# Side-chain swaps in a nanobody against UPF0102 protein C812_01956

## The starting design

The starting design was a 118-residue nanobody (VHH), modeled on a helix, a strand and the connecting loop of the Paenibacillaceae UPF0102 protein C812_01956. All structures and binding effects described here came from computation, not experiment.

Target sequence: MSNLGINGQRGDRRKERGRKAEQAACEHLISQGYTILERNWRCRSGELDIIASKRDLLVIVEVRSRSQQAAAFGTPAESVNARKIKQVRDTAAVYLHRRGQSDANLRFDVIAVTFGYGDTIALEHILAAF

Starting nanobody: EVQLVESGGGLVQPGGSLRLSCAASDYISSDDTAGWYRQAPGKGREFVAAILSGGRTSYADSVKGRFTISRDNSKNTVYLQMNSLRAEDTAVYYCAAFIFSGPSDVYWGQGTQVTVSS

Co-folded model of the target and the binder:
């Protein structure tokens, strides 16, 4: 007997948390004076969560979200594994190439969003995380 | 899907006031973010003001105390009241909408020119 309904509810909640985390990240960046250029930009190399700018600086932001329970048992929220780092760097290079901006002043940030009990949100913006 | 049209720009003397309007072609939820950005000749686009989900507002330091962002959901319109204008405020002003309820879309208007000159 499968629990498709329970699994469906779990998937929907994870998608909702991801969407809420991206919104929180975007609103934080906007409040800090960034311009949002792209969201969920995709190519064959992968996906960039948020591409933002402030003056001459281009920032690629990886958004990480977890429940507080998962954060207690996992890697620190700011941590991004080496395979993901390579994927993000490769995808960013494609983005810059397509826009003719190979000389852009580039920074890679992480915004870590932790959902606590009762849907409380903690946000940490880690500049130059990789 | 969403079209943004700015209006209210023009020529004004230093110390003067203008009110910019941004009319959206489709409903923008109070849970979405709207903002104003500007671009002076030869410079990049810079943040001016935003009204975030829940009605919180944020301003660039250079305009804080002089500019006020607001929205009228019944008219689907976002406003920027600009007081005590200075020559450095001269730019094309762009409205932006950040729609979070569906696909992650960012919408920009075509811009309206503001010129502050004596």
């Amino acid at each position: 007997m499968s629990n498709l309904g329970i699994n469906g509810q779990r998937g929907d909640r994870r998608k909702e948390r991801g969407r809420k985390a991206e919104q929180a990240a975007c609103e934080h960046l906007i409040s800090q004076g960034y311009t949002i250029l792209e969201r969920n930009w995709r190519c064959r190399s992968g996906e960039l969560d948020i591409i933002a700018s402030k003056r001459d600086l281009l920032v690629i932001v990886e958004v990480r979200s977890r429940s507080q329970q998962a954060a207690a048992f996992g890697t620190p929220a700011e941590s991004v594994n080496a395979r993901k780092i390579k994927q993000v760097r490769d995808t960013a290079a494609v983005y810059l190439h397509r826009r003719g901006q190979s000389d852009a002043n580039l920074r890679f940030d992480v915004i870590a969003v932790t959902f606590g009990y009762g849907d409380t949100i903690a946000l940490e913006h880690i500049l130059a995380a990789f | 899907e969403v079209q943004l049209v700015e209006s209210g720009g023009g020529l004004v003397q230093p110390g003067g006031s203008l009110r910019l309007s941004c009319a959206a072609s489709d409903y923008i939820s109070s849970d979405d973010t709207a903002g104003w950005y500007r671009q002076a000749p030869g410079k990049g686009r810079e943040f001016v003001a935003a009204i975030l989900s829940g009605g919180r507002t944020s301003y660039a330091d250079s305009v804080k105390g002089r500019f006020t962002i607001s929205r009228d959901n019944s008219k689907n319109t976002v406003y920027l009241q600009m007081n005590s204008l200075r020559a450095e405020d001269t730019a094309v002003y762009y409205c932006a909408a950040f729609i979070f309820s569906g696909p992650s879309d960012v919408y920009w208007g075509q811009g309206t020119q503001v010129t502050v000159s004596s």

Numbering is sequential along each chain and follows no antibody scheme. On the target helix, Glu27 formed hydrogen bonds with binder Thr33 and Ser53 and a salt bridge with binder Arg56. The nanobody's Phe100 lay across target Gln23, Cys26, Glu27 and Arg39, while its Phe98 covered target Ile30 and Ile36. Framework residues Tyr37, Phe47 and Trp108 met the target around its loop and the start of its strand.

Each trial altered the parent sequence, meaning the best nanobody up to that point.

## Trial 1: Phe100→Arg

Compared with the parent sequence, Phe100→Arg produced looser predicted binding. This CDR3 ring had rested against target Gln23, Cys26, Glu27 and Arg39, and the variant could not be placed reliably. Arginine probably replaced the flat nonpolar surface poorly, and may have been repelled by target Arg39.

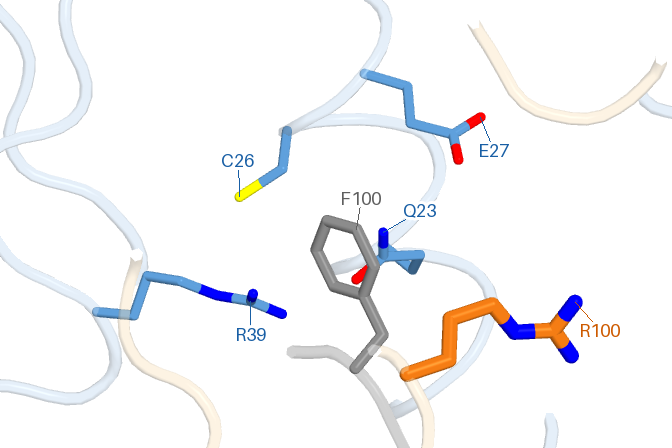
Phe100→Arg near target Gln23, Cys26, Glu27 and Arg39, with the old side chain gray, the new one orange and target residues blue. Here and below, any dashes link polar atoms that lie close in one sampled model; the text counts only contacts that most of the models share.

## Trial 2: Phe100→Met

The computed effect of Phe100→Met was to weaken binding. No dependable arrangement emerged to show what replaced the ring's contacts. Because methionine is nonpolar but flexible, the result suggested that hydrophobicity alone was insufficient here.

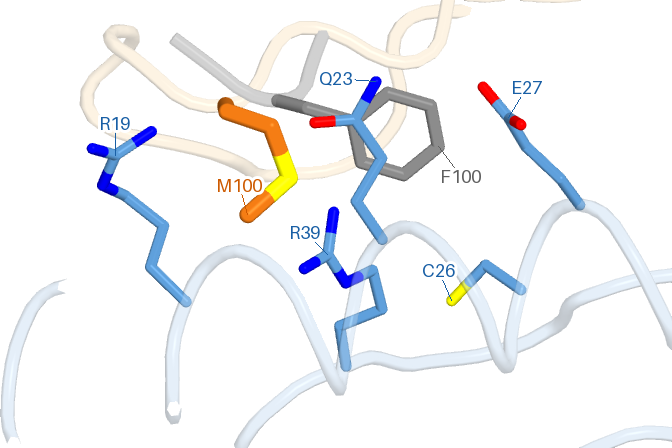
Phe100→Met beside target Arg19, Gln23, Cys26, Glu27 and Arg39.

## Trial 3: Leu52→Phe/Ile99→Leu

For Leu52→Phe/Ile99→Leu, the predicted verdict was roughly neutral, and the parent sequence stayed. In CDR2, Phe52 extended leucine's contact with target Glu27 to Ile30 and Ser31, but neighboring Ser53 lost its hydrogen bonds to Glu27. In CDR3, Leu99 kept the backbone hydrogen bond to target Arg39. The added packing may have been offset by the lost polar contacts.

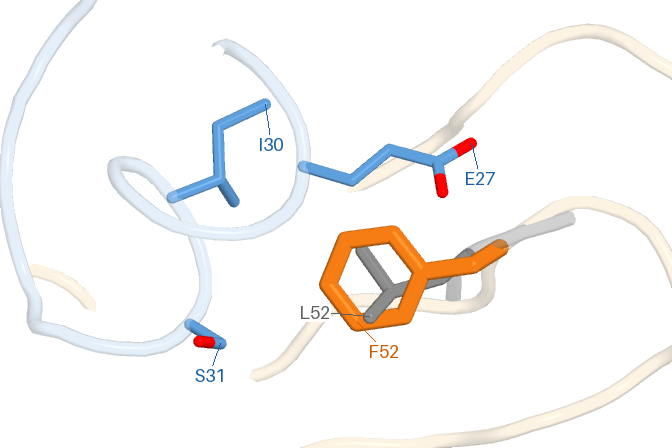
Leu52→Phe beside target Glu27, Ile30 and Ser31.

## Trial 4: Ser53→Glu

All told, the Ser53→Glu variant was predicted to bind more weakly. This CDR2 serine had bonded to target Glu27 through both backbone and side chain, whereas the variant's position was uncertain. Glutamate plausibly failed because it removed a compact hydrogen-bond donor and brought a negative charge toward another.

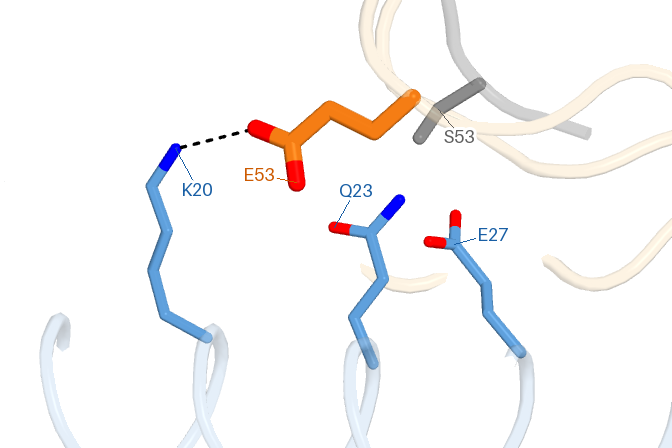
Ser53→Glu near target Lys20, Gln23 and Glu27.

## Trial 5: Ile99→Glu

The modeling suggested that Ile99→Glu loosened binding, and it yielded no trustworthy complex. Ile99 had engaged target Arg39 through its backbone, so the contacts did not explain the loss. Its side chain may have helped shape CDR3.

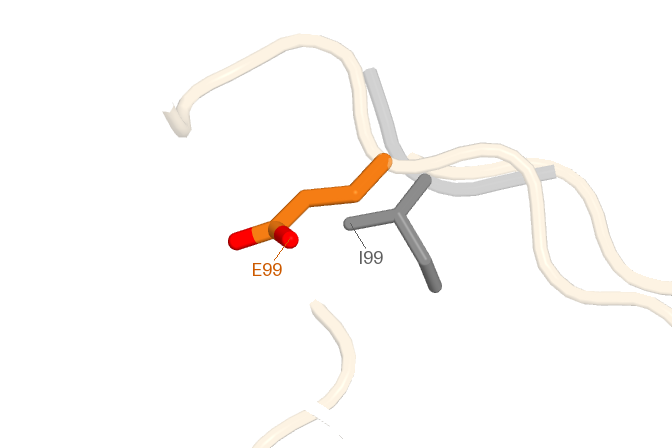
Ile99→Glu, with no target residue close enough to be drawn.

## Trial 6: Ser58→Ala/Phe100→Asn

Relative to the parent sequence, Ser58→Ala/Phe100→Asn gave looser predicted binding, without a settled placement. Ser58 in CDR2 had touched target Ser31 and hydrogen-bonded to its backbone. Alanine lacked that hydroxyl, and asparagine lacked the broad ring of Phe100. Either swap could have been responsible.

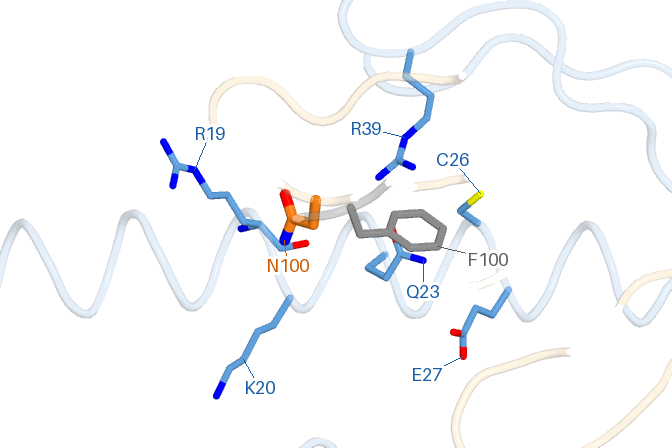
Phe100→Asn near target Arg19, Lys20, Gln23, Cys26, Glu27 and Arg39.

## Trial 7: Ser53→Thr

Ser53→Thr was computed to weaken binding. Threonine retained a hydroxyl, but the variant's placement was too doubtful to confirm any bond to target Glu27. The extra methyl group may have crowded the site or turned the hydroxyl away.

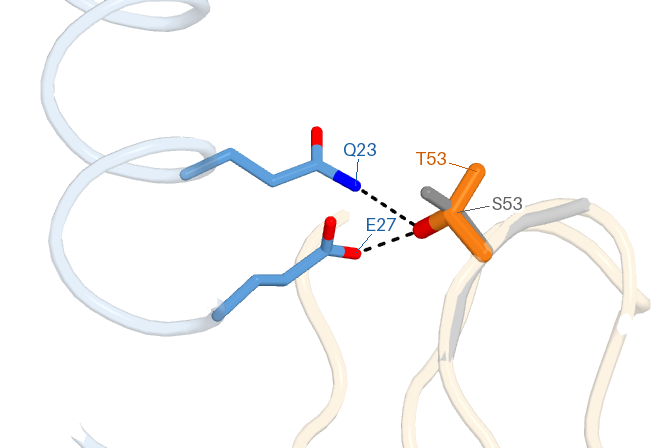
Ser53→Thr beside target Gln23 and Glu27.

## Trial 8: Asp31→Glu

For Asp31→Glu, the predicted verdict was favorable, and the variant became the parent sequence. This CDR1 position made the same backbone hydrogen bond to target Gln23 before and after. The side chain grew longer and kept its charge, but no new contact accounted for the gain.

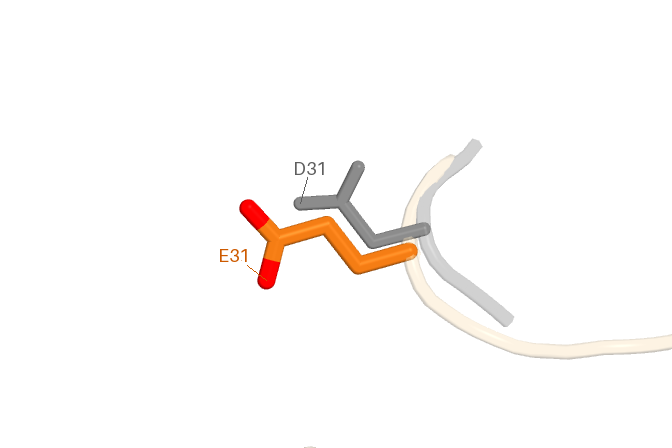
Asp31→Glu, with no target residue within drawing range.

## Trial 9: Ser104→Arg

Overall, the Ser104→Arg variant was expected to bind about as well as the parent sequence and was not kept. The CDR3 serine had only grazed target Arg39 and Asn40. Arginine lay against target Arg19 and Arg39, formed a salt bridge with Glu22 and made a backbone hydrogen bond to Arg39. Its charge also sat close to that of Arg39, which may have canceled the benefit.

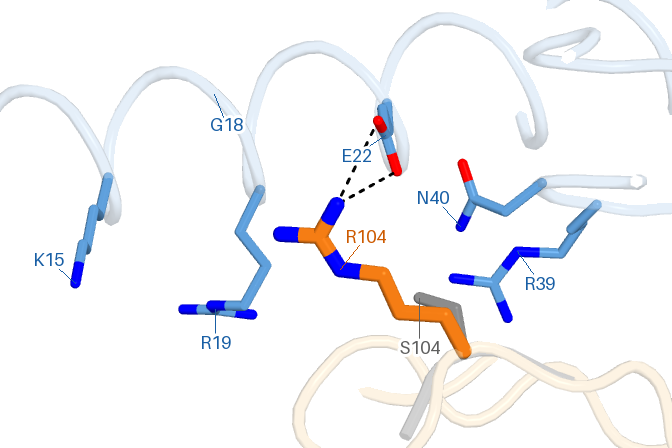
Ser104→Arg among target Arg19, Glu22, Arg39 and Asn40.

## Trial 10: Ser53→Thr/Ile99→Leu

The modeling indicated that Ser53→Thr/Ile99→Leu greatly loosened binding. Without a reliable complex, the former bonds to target Glu27 and Arg39 could not be traced. Thr53 was the likelier cause, having fared poorly alone, whereas Leu99 had appeared in a neutral pair. This trial did not separate them.

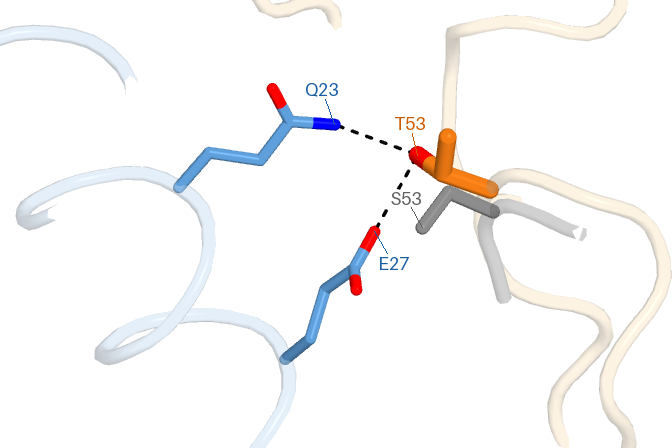
Ser53→Thr next to target Gln23 and Glu27.

## Trial 11: Ser53→Tyr/Ser104→Trp

Against the parent sequence, Ser53→Tyr/Ser104→Trp produced much looser predicted binding and no credible placement. Large rings replaced both the serine bonded to target Glu27 and the one skirting target Arg39 and Asn40. Crowding at position 53 would fit the earlier trials, although tryptophan may also have contributed.

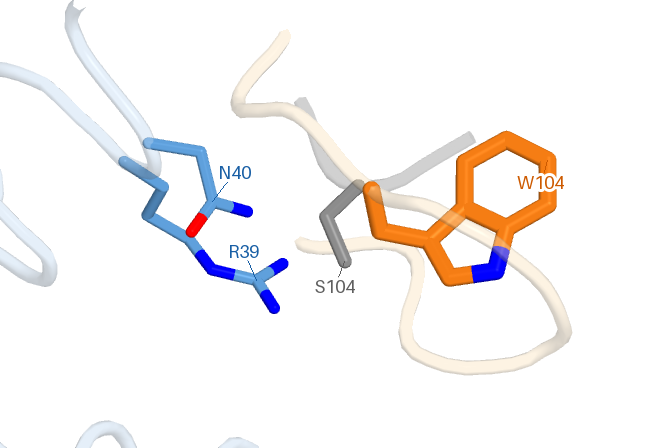
Ser104→Trp near target Arg39 and Asn40.

## Trial 12: Ser58→Asn

The computed effect of Ser58→Asn was to weaken binding sharply, leaving the nanobody's position unresolved. Asparagine can donate hydrogen bonds, but its amide is bulkier and reaches farther than a serine hydroxyl. The close approach to the backbone of target Ser31 probably required the shorter group.

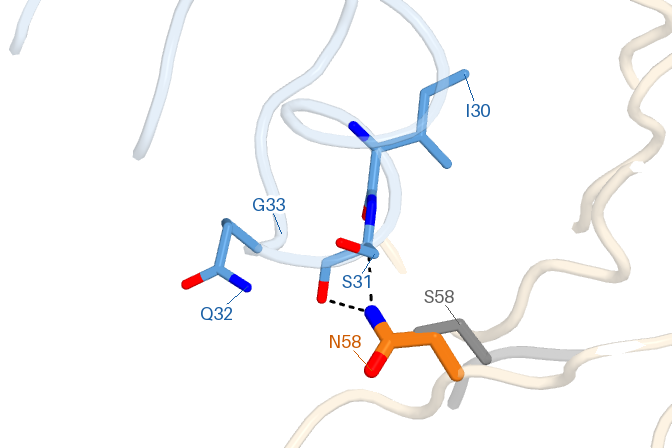
Ser58→Asn beside target Ile30, Ser31, Gln32 and Gly33.

## Trial 13: Phe100→Tyr

For Phe100→Tyr, the predicted verdict was about neutral, so phenylalanine was retained. Tyrosine kept contact with target Gln23, Cys26 and Arg39 but not Glu27, and binder Ser104 gained packing and a hydrogen bond with target Asn40. Binder Tyr37 and Ser58 lost their hydrogen bonds to the target backbone, and Phe47 left target Gly33. Preserving the aromatic ring apparently preserved the overall fit despite these shifts.

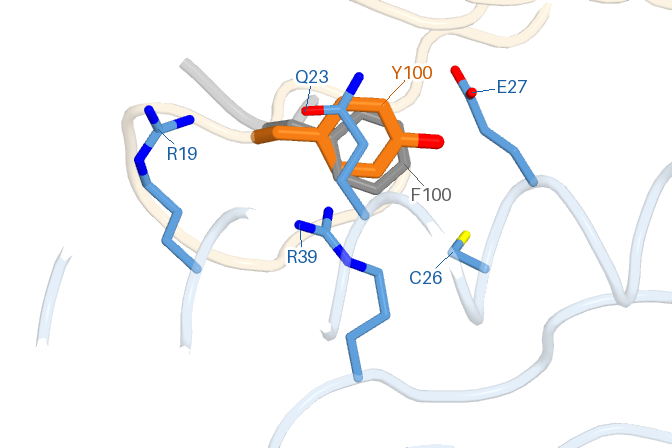
Phe100→Tyr with target Arg19, Gln23, Cys26, Glu27 and Arg39.

## Trial 14: Thr33→Ala/Phe98→Tyr

Taken together, Thr33→Ala/Phe98→Tyr was predicted to bind more strongly, and both swaps were carried forward. Ala33 in CDR1 gave up threonine's hydrogen bond and only brushed target Glu27, while Tyr98 in CDR3 still covered target Ile30 and Ile36. Binder Leu52 gained contact with target Ile30, and Ser104 a hydrogen bond to target Asn40. The smaller residue may have let the surfaces settle together, but neither swap was tested alone.

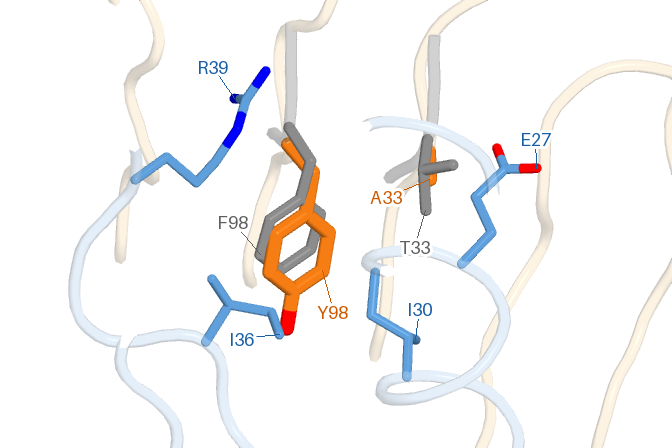
Thr33→Ala and Phe98→Tyr near target Glu27, Ile30, Ile36 and Arg39.

## Trial 15: Ser58→Arg/Phe100→Leu

The modeling suggested that Ser58→Arg/Phe100→Leu loosened binding substantially, and no convincing arrangement was found. A long, charged side chain replaced the hydroxyl at target Ser31, and an aliphatic one replaced the ring on the target helix. Both positions had already proved sensitive, so either could have driven the loss.

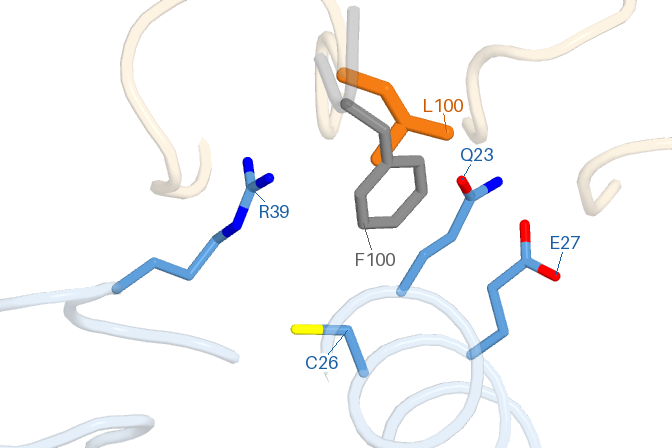
Phe100→Leu, overlaid on the earlier design's pose, with target Gln23, Cys26, Glu27 and Arg39.

## Trial 16: Asp105→Ser

Compared with the parent sequence, Asp105→Ser produced tighter predicted binding and was adopted. The CDR3 aspartate had made a backbone hydrogen bond to target Arg39, whereas serine nestled against target Ile36 and Glu38. Removing a negative charge near Glu38 plausibly eased this approach. The gain came although binder Tyr37 lost packing with target Thr35, and both Phe100 packing and a Ser104 hydrogen bond with target Arg39 disappeared.

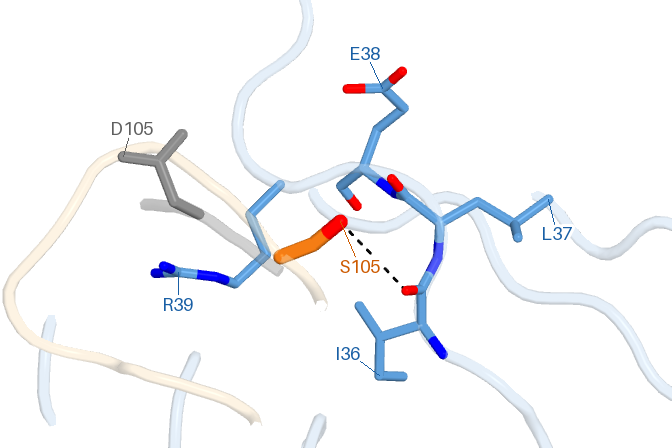
Asp105→Ser beside target Ile36, Leu37, Glu38 and Arg39.

## Trial 17: Ala33→Ser/Tyr98→Ile

Ala33→Ser/Tyr98→Ile was computed to weaken binding severely, with no well-defined complex. Ala33 had only lightly touched target Glu27 and Ile30, while Tyr98 had spanned target Ile30 and Ile36. Losing that ring seemed the likelier cause, but an effect of the added hydroxyl could not be excluded.

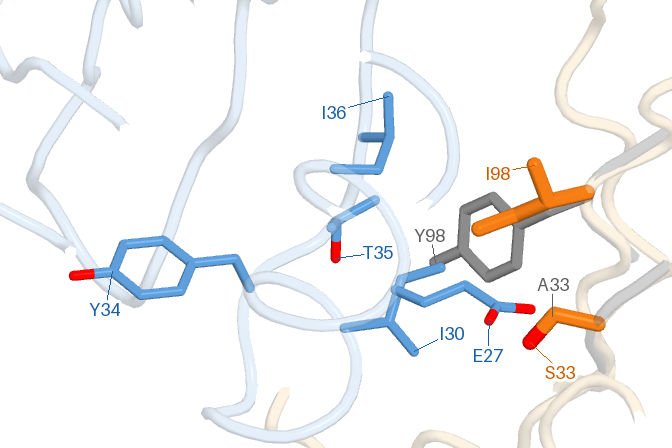
Ala33→Ser and Tyr98→Ile, overlaid on the earlier design's pose, with target Glu27, Ile30, Tyr34, Thr35 and Ile36.

## The final design

The best design carried Asp31→Glu/Thr33→Ala/Phe98→Tyr/Asp105→Ser. It was predicted to bind far better than the starting nanobody, although confidence in its interface was only moderate.

Final nanobody: EVQLVESGGGLVQPGGSLRLSCAASDYISSEDAAGWYRQAPGKGREFVAAILSGGRTSYADSVKGRFTISRDNSKNTVYLQMNSLRAEDTAVYYCAAYIFSGPSSVYWGQGTQVTVSS

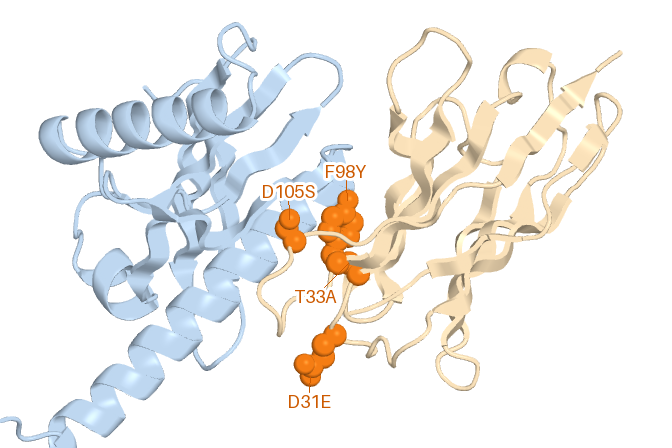
The final complex, with the target pale blue, the binder pale orange and side chains that differ from the start as orange spheres.

## What the target wants from a binder

The predictions favored aromatic rings over the target's helix and adjoining strand. Binder position 100 suited phenylalanine or tyrosine against target Gln23 and Cys26. Position 98 suited a ring over target Ile30 and Ile36, with tyrosine accompanied by Ala33 in the best design.

Small hydroxyl side chains were favored at binder Ser53, facing target Glu27, and Ser58, facing the backbone of target Ser31. Binder Leu52 and the Arg56 salt bridge also held Glu27 in the final model, while framework Tyr37, Phe47 and Trp108 met target Tyr34, Gly33 and Thr35, respectively.

Along the strand, target Arg39 was held by backbone hydrogen bonds involving binder residues 99, 100, 102 and 104. Serine was preferred to aspartate at binder position 105, near target Glu38, and glutamate to aspartate at position 31, for reasons that remained unclear.

The predictions argued against nonaromatic residues at binder position 100, larger side chains at 53 or 58 and glutamate at 99, and less certainly against losing the ring at 98. Extra contacts from larger residues at 52 and 104 brought no predicted advantage in the variants tried.